# Designing a nanobody against a Paenibacillus DUF4325 protein

The target was a DUF4325 domain-containing protein from Paenibacillus, possibly just one domain of it. The site spanned helices, neighbouring strands and the N-terminus.

Target sequence: MVMIKVIDHVNQCYSNSDGDVIRVLIAEYLGKGQKVSVSFDKIDSVSTSFVNSAFIDLLEVYTFDMIRQLLGFTDSSKSINDLIKKRFSFEVNERNTLLNV

Starting nanobody (VHH): QVQLVESGGGLVQVGGSLRLSCVVSGSVSSLLVMGWYRQAPGKRREMVADIDSFGLANYAGSVKGRFTISRDNAKKTSYLQMNNVKPEDTGVYYCRLDSDDDYWGQGTQVTVSS

Structure prediction before any mutation:
Amino acid sequence: MVMIKVIDHVNQCYSNSDGDVIRVLIAEYLGKGQKVSVSFDKIDSVSTSFVNSAFIDLLEVYTFDMIRQLLGFTDSSKSINDLIKKRFSFEVNERNTLLNV
Amino acid sequence: QVQLVESGGGLVQVGGSLRLSCVVSGSVSSLLVMGWYRQAPGKRREMVADIDSFGLANYAGSVKGRFTISRDNAKKTSYLQMNNVKPEDTGVYYCRLDSDDDYWGQGTQVTVSS
Repeated sequence: MVMIKVIDHVNQCYSNSDGDVIRVLIAEYLGKGQKVSVSFDKIDSVSTSFVNSAFIDLLEVYTFDMIRQLLGFTDSSKSINDLIKKRFSFEVNERNTLLNV
Repeated sequence: QVQLVESGGGLVQVGGSLRLSCVVSGSVSSLLVMGWYRQAPGKRREMVADIDSFGLANYAGSVKGRFTISRDNAKKTSYLQMNNVKPEDTGVYYCRLDSDDDYWGQGTQVTVSS
């Protein structure tokens, strides 16, 4: 399992550009079927824009079933966990609804 | 060395409730998917519920609406809340952790009686 520490790659977790850095790193390993742990050590909060570009945009290439089996989070606060859950819960439901209609 | 220890099993009356716990001890890189499986006598082990690192859960159709899985990452623990239990819920319940490797607990017996 590969660990990606967010603090090692971005100064802040505010913009889509910040998230794009993390997403590119994740996608390199997911494309090989490798398990990835993203650490939020020393990160207090993240924006919705960051979560969208870092993690939600993986759904453009990978199914959620694959993402949930290969991607995990560590050292994350409750607020970060709640935001990730909210965003994935909404997006997975929206994409399933569109595919069924 | 990674170990999964189930607790909370036992006897429960039809329509009653029971809460199972699974604690992960030892070092793992990440808690990806935590789950619960069960095996009744003479049957294959079946998935009951799992919950991923995103906090999203899946359930077997036979338990949906009656059972709830949750996890506490700080305690490295998953929980299975079993409500409105039925005789067909009787079996040995195993916790599972998908992490660097695939880990299983030794199981805890749940017996539903009238």

Numbering runs sequentially along each chain, without an antibody scheme. Each effect below comes from a computed assessment of a predicted interface, so neither structures nor outcomes were measured. Mutations were always in the nanobody, and each design was built on and compared with the best so far, called the template.

## V33->I

V33->I in CDR1 was predicted to be tolerated, leaving the ranking about level. Valine only grazed target R68, while the larger isoleucine rested against target Q69. That contact brought no clear benefit, and the starting design remained the template.

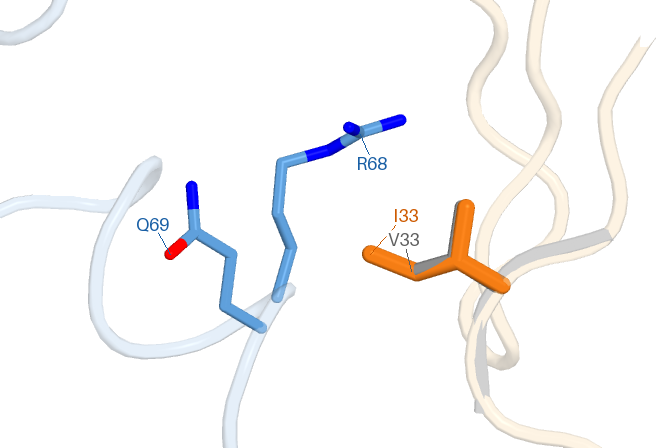
V33->I near target R68 and Q69, with the old side chain gray, the new one orange and target residues blue. Throughout, dashed lines are the polar contacts of just the one model drawn; the text goes by what most predictions agree on, which may be fewer bonds.

## N58->K

N58->K in CDR2 was predicted to stabilize the complex. Asparagine had hardly reached target R68. Lysine lay against it and formed a salt bridge with target D65, which presumably outweighed having two positive charges close together. This design became the template.

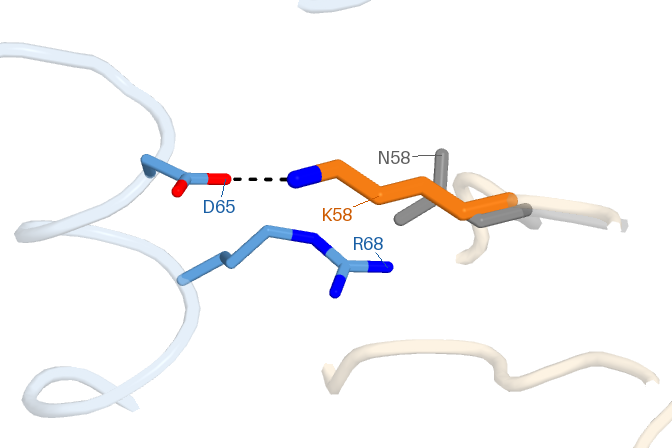
N58->K with target D65 and R68.

## F54->H

F54->H in CDR2 was predicted to diminish binding sharply. Phenylalanine sat among target F64, I67, R68, L71, F73, I84 and F88, a mostly hydrophobic pocket. Histidine lost R68 and I84, and binder S30 lost a hydrogen bond to target S37. A smaller, polar ring probably suited this greasy pocket poorly.

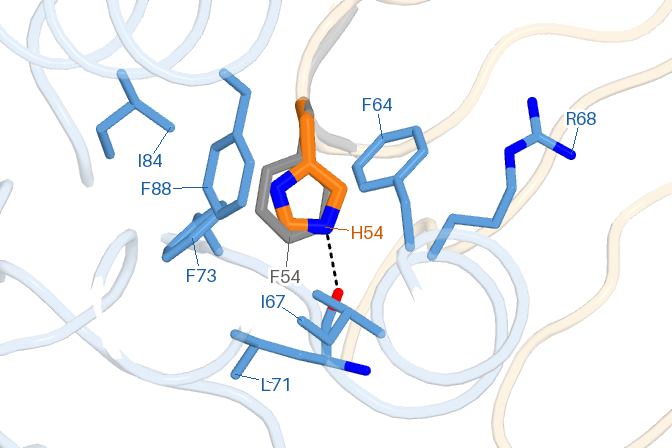
F54->H among target F64, I67, R68, L71, F73, I84 and F88.

## L32->V + F54->Y

L32->V + F54->Y ranked much lower. In CDR1, valine gave up leucine's contacts with target M1 and K35. Tyrosine hydrogen-bonded to the target L71 backbone but lost target I67 and I84. The nanobody shifted, breaking the salt bridge from its D50 to target R68. Either mutation could have been responsible.

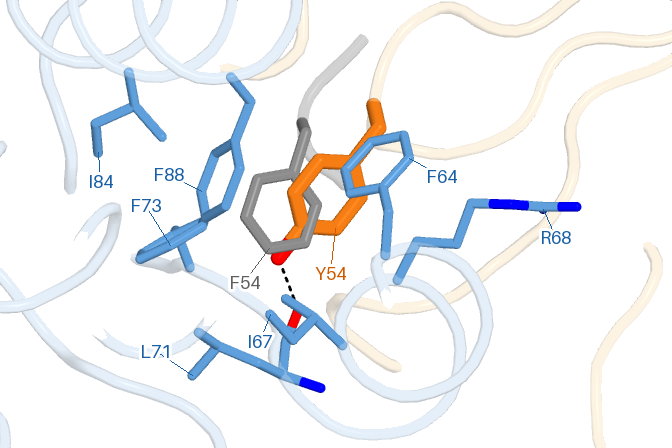
F54->Y with target residues including I67, L71, F73 and I84.

## V33->T + D50->E

V33->T + D50->E was predicted to be highly damaging. Neither new residue held a lasting contact with the target. The salt bridge from CDR2 position 50 to target R68 disappeared, as did the one from binder K58 to target D65. Glutamate preserved the charge, so side-chain length may have mattered, though the threonine could also have contributed.

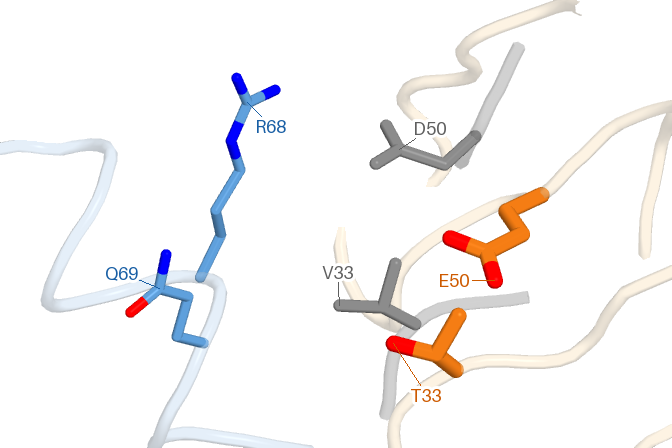
V33->T + D50->E near target R68 and Q69.

## D52->T

D52->T in CDR2 was expected to reduce affinity. Threonine still touched target R68 but could not replace aspartate's salt bridge. Binder F54 also slipped away from target I67 and R68, suggesting that the charge pair helped seat the loop.

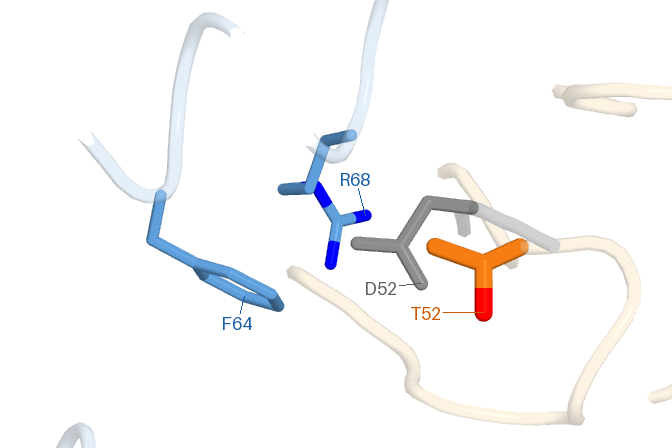
D52->T beside target F64 and R68.

## V33->I + D98->S

V33->I + D98->S was predicted to boost binding. Isoleucine nestled against target R68 and Q69, which valine had only brushed. In CDR3, serine gave up aspartate's salt bridge with target K35, while binder D100 gained a hydrogen bond to the target M1 backbone.

V33->I alone had been neutral, but that was before K58 was present, so the gain could not be assigned to either mutation. Both were carried into the new template.

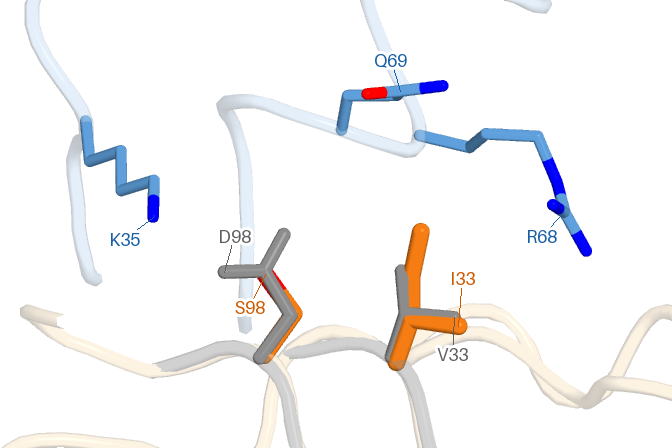
V33->I + D98->S with target K35, R68 and Q69.

## S53->F + D100->W

S53->F + D100->W was predicted to destabilize the complex severely. In CDR2, serine had lain against target G72 and hydrogen-bonded to the target F73 backbone. Phenylalanine instead touched target F73, N81 and K85. Tryptophan traded the hydrogen bond to target M1 for packing against M1, K35 and S37. The added bulk apparently did not compensate for the lost hydrogen bonds.

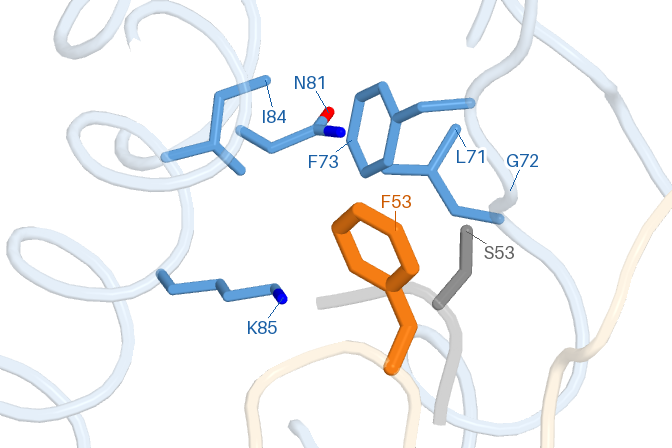
S53->F near target G72, F73, N81 and K85.

## F54->L

F54->L ranked far below the template. Leucine kept target F73 but left F64, I67, R68, L71 and F88 for N81, I84 and K85. Binder L56 also lost target F88 and S89. Hydrophobicity alone seemed insufficient: together with the histidine result, this pointed to a need for a large, flat, nonpolar ring.

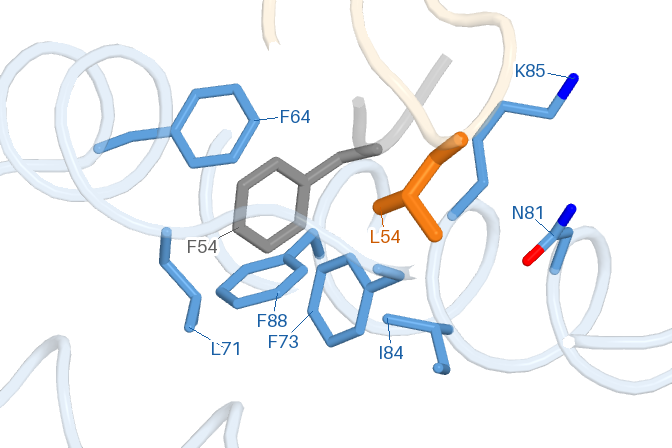
F54->L with target F64, L71, F73, N81, I84, K85 and F88.

## I51->W + L56->S

I51->W + L56->S, both in CDR2, was expected to reduce affinity greatly. Position 51 made only glancing contact before and after. Leucine had covered target F64, F88 and S89, with a backbone hydrogen bond to target R68, whereas serine retained just F64. The nanobody docked differently, perhaps because of the lost nonpolar surface, the bulky tryptophan or both.

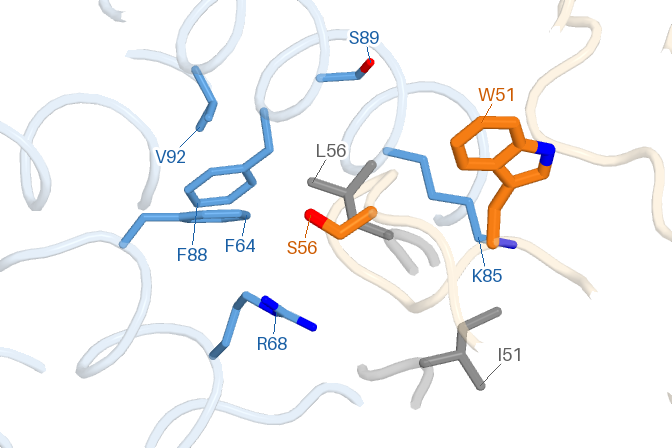
I51->W + L56->S near target F64, R68, K85, F88 and S89.

## L32->V

L32->V alone was predicted to diminish binding. The shorter valine replaced leucine's packing against target M1 and K35 with faint contacts. Binder S53 switched its hydrogen bond from the target F73 backbone to that of L71, and binder D100 lost its bond to target M1. Leucine's reach probably steadied this edge of the interface.

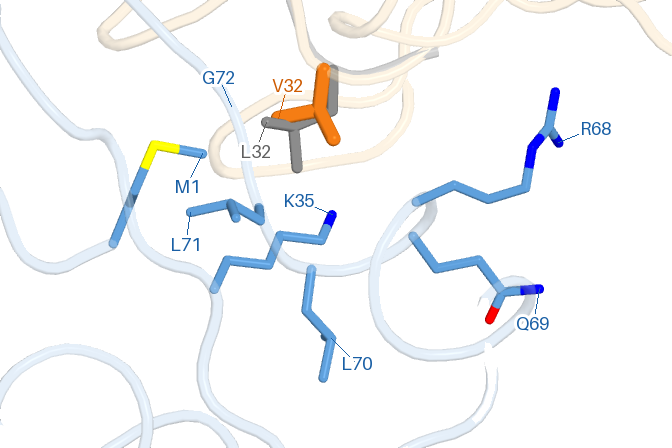
L32->V with target M1, K35 and the stretch from R68 to G72.

## D50->P

D50->P was predicted to be severely damaging. The model could not place the nanobody reliably, so there were no new contacts to interpret. Proline removed the charge that had paired with target R68 and may also have distorted the binder's backbone.

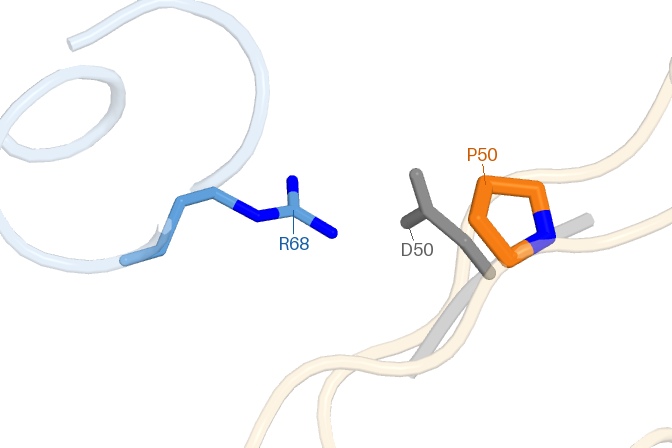
D50->P near target R68.

## S30->Y + D50->Y

S30->Y + D50->Y ranked substantially lower. In CDR1, Y30 kept serine's contact with target M1 and added target S37 and T74. Y50 touched target R68 without a salt bridge, and binder I33 lost hold of that arginine. Every design that replaced D50 lacked a modelled bridge there, a plausible common cause, although Y30's effect was not isolated.

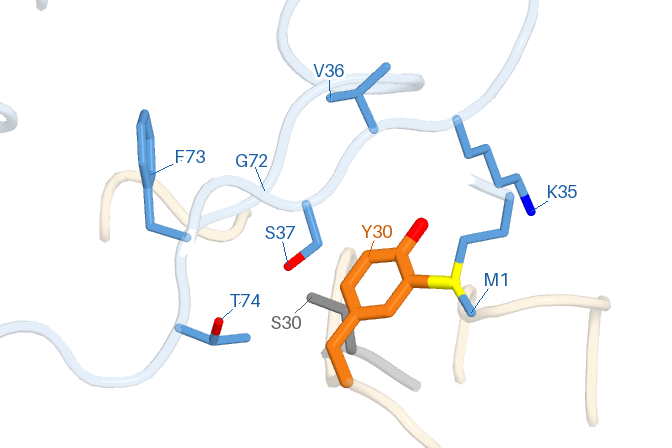
S30->Y near target M1, S37 and T74.

## D52->Y + S99->N

D52->Y + S99->N was predicted to destabilize the complex strongly, and no dependable binding arrangement emerged. In the template, D52 paired with target R68, and S99 in CDR3 hydrogen-bonded through its backbone to target K35. Losing the charge fitted the D52->T result, but the two mutations could not be separated.

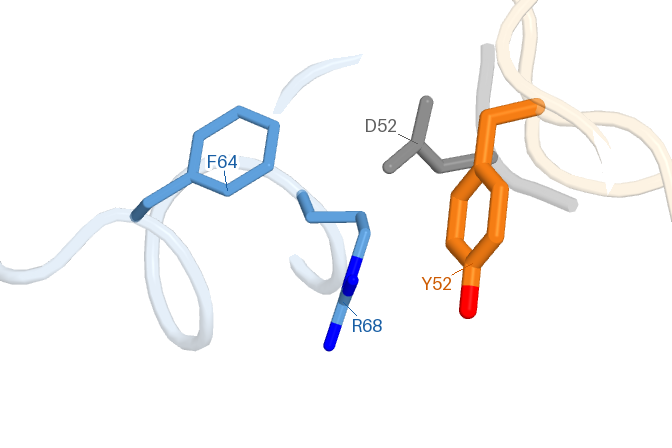
D52->Y beside target F64 and R68.

## L56->I

L56->I was predicted to be tolerated, with essentially no change in rank. Isoleucine lost target S89 but kept target F64 and F88 and the backbone hydrogen bond to R68. Either aliphatic shape seemed able to cover those aromatic rings. The template retained leucine.

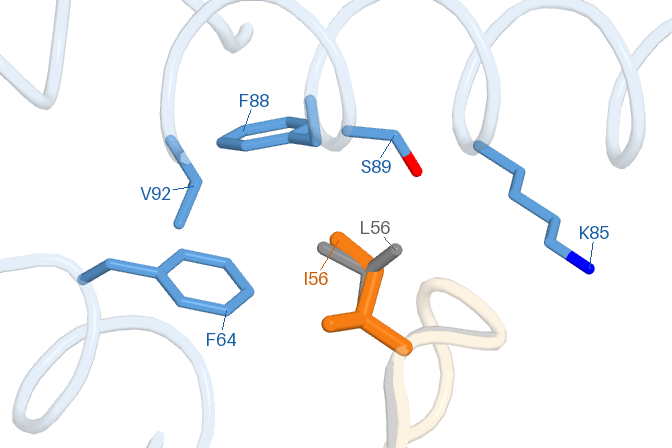
L56->I near target F64, F88 and S89.

## S98->Q + D100->I

S98->Q + D100->I ranked lower. Glutamine lost serine's light touch on target K35. Isoleucine leaned on target M1 and made a backbone hydrogen bond to K35, but gave up aspartate's bond to the M1 backbone. A polar partner may have suited the target's N-terminus better, though neither mutation was tested alone.

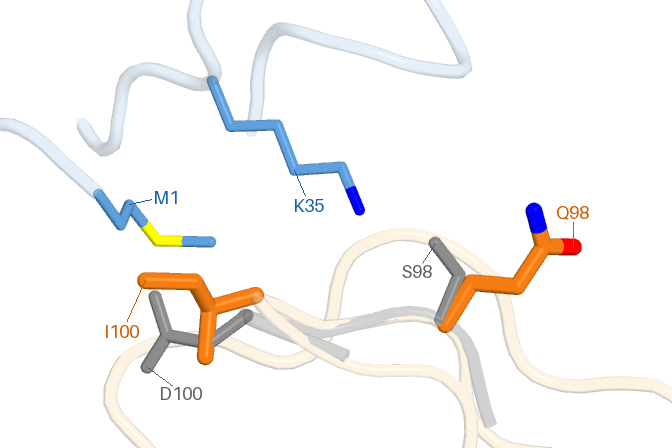
S98->Q + D100->I with target M1 and K35.

## I33->E + S53->H

I33->E + S53->H was predicted to diminish binding drastically. The docking was too uncertain for contacts to explain why. The mutations removed the isoleucine that lay against target R68 and Q69, and put a ring where a small serine had fitted beside target G72 and F73.

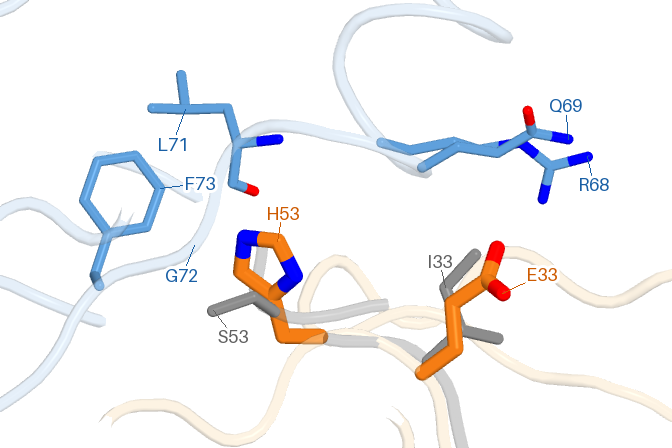
I33->E + S53->H near target R68, Q69, L71, G72 and F73.

## F54->L + D100->F

F54->L + D100->F was expected to reduce affinity markedly. Leucine again moved toward target N81, I84 and K85, and binder L56 again lost target F88 and S89. F100 touched target M1 without aspartate's hydrogen bond. F54->L alone had caused a large drop, and F100 did not rescue it.

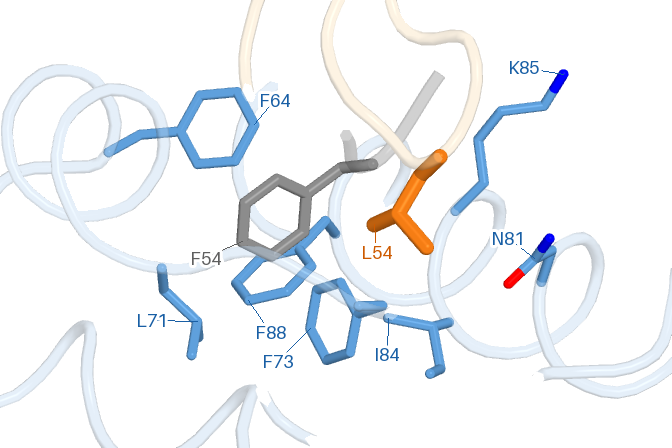
F54->L with target residues including F64, F73, N81, I84, K85 and F88.

## The final design

The best design carried V33->I + N58->K + D98->S. It ranked far higher than the starting nanobody, and its interface was predicted with confidence.

Final sequence: QVQLVESGGGLVQVGGSLRLSCVVSGSVSSLLIMGWYRQAPGKRREMVADIDSFGLAKYAGSVKGRFTISRDNAKKTSYLQMNNVKPEDTGVYYCRLSSDDDYWGQGTQVTVSS

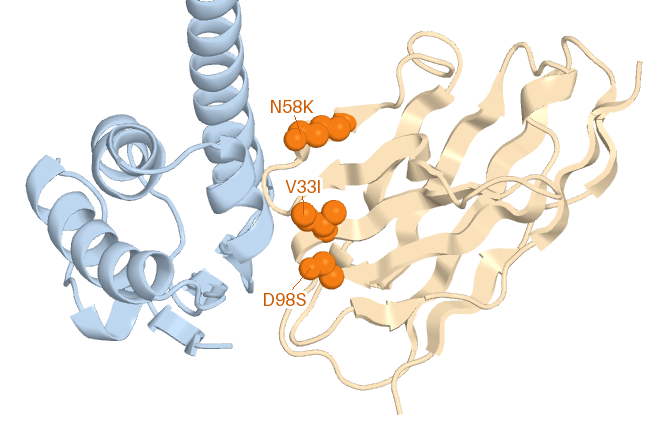
The whole final complex, with the target pale blue, the nanobody pale orange and side chains that differ from the start as orange spheres.

## What this target wanted from a binder

The predictions favored an interface centred on CDR2. Binder position 54 needed phenylalanine in the pocket lined by target F64, I67, L71, F73 and F88, with leucine or isoleucine alongside at 56. They also favored aspartates at binder positions 50 and 52 to pair with target R68, and lysine at 58 to reach target D65.

Around that core, the preferred binder had a small serine at 53 against the target strand, leucine at 32 against target M1 and K35, and I33 together with S98. Keeping D100 for the target M1 backbone also looked sensible, though it was only ever replaced in double mutants.

The predictions argued against replacing F54, removing either CDR2 aspartate or shortening L32. Designs with new aromatic residues at binder positions 30, 51, 53 or 100 also fared poorly, always alongside another mutation, and their added contacts never made up for what was lost.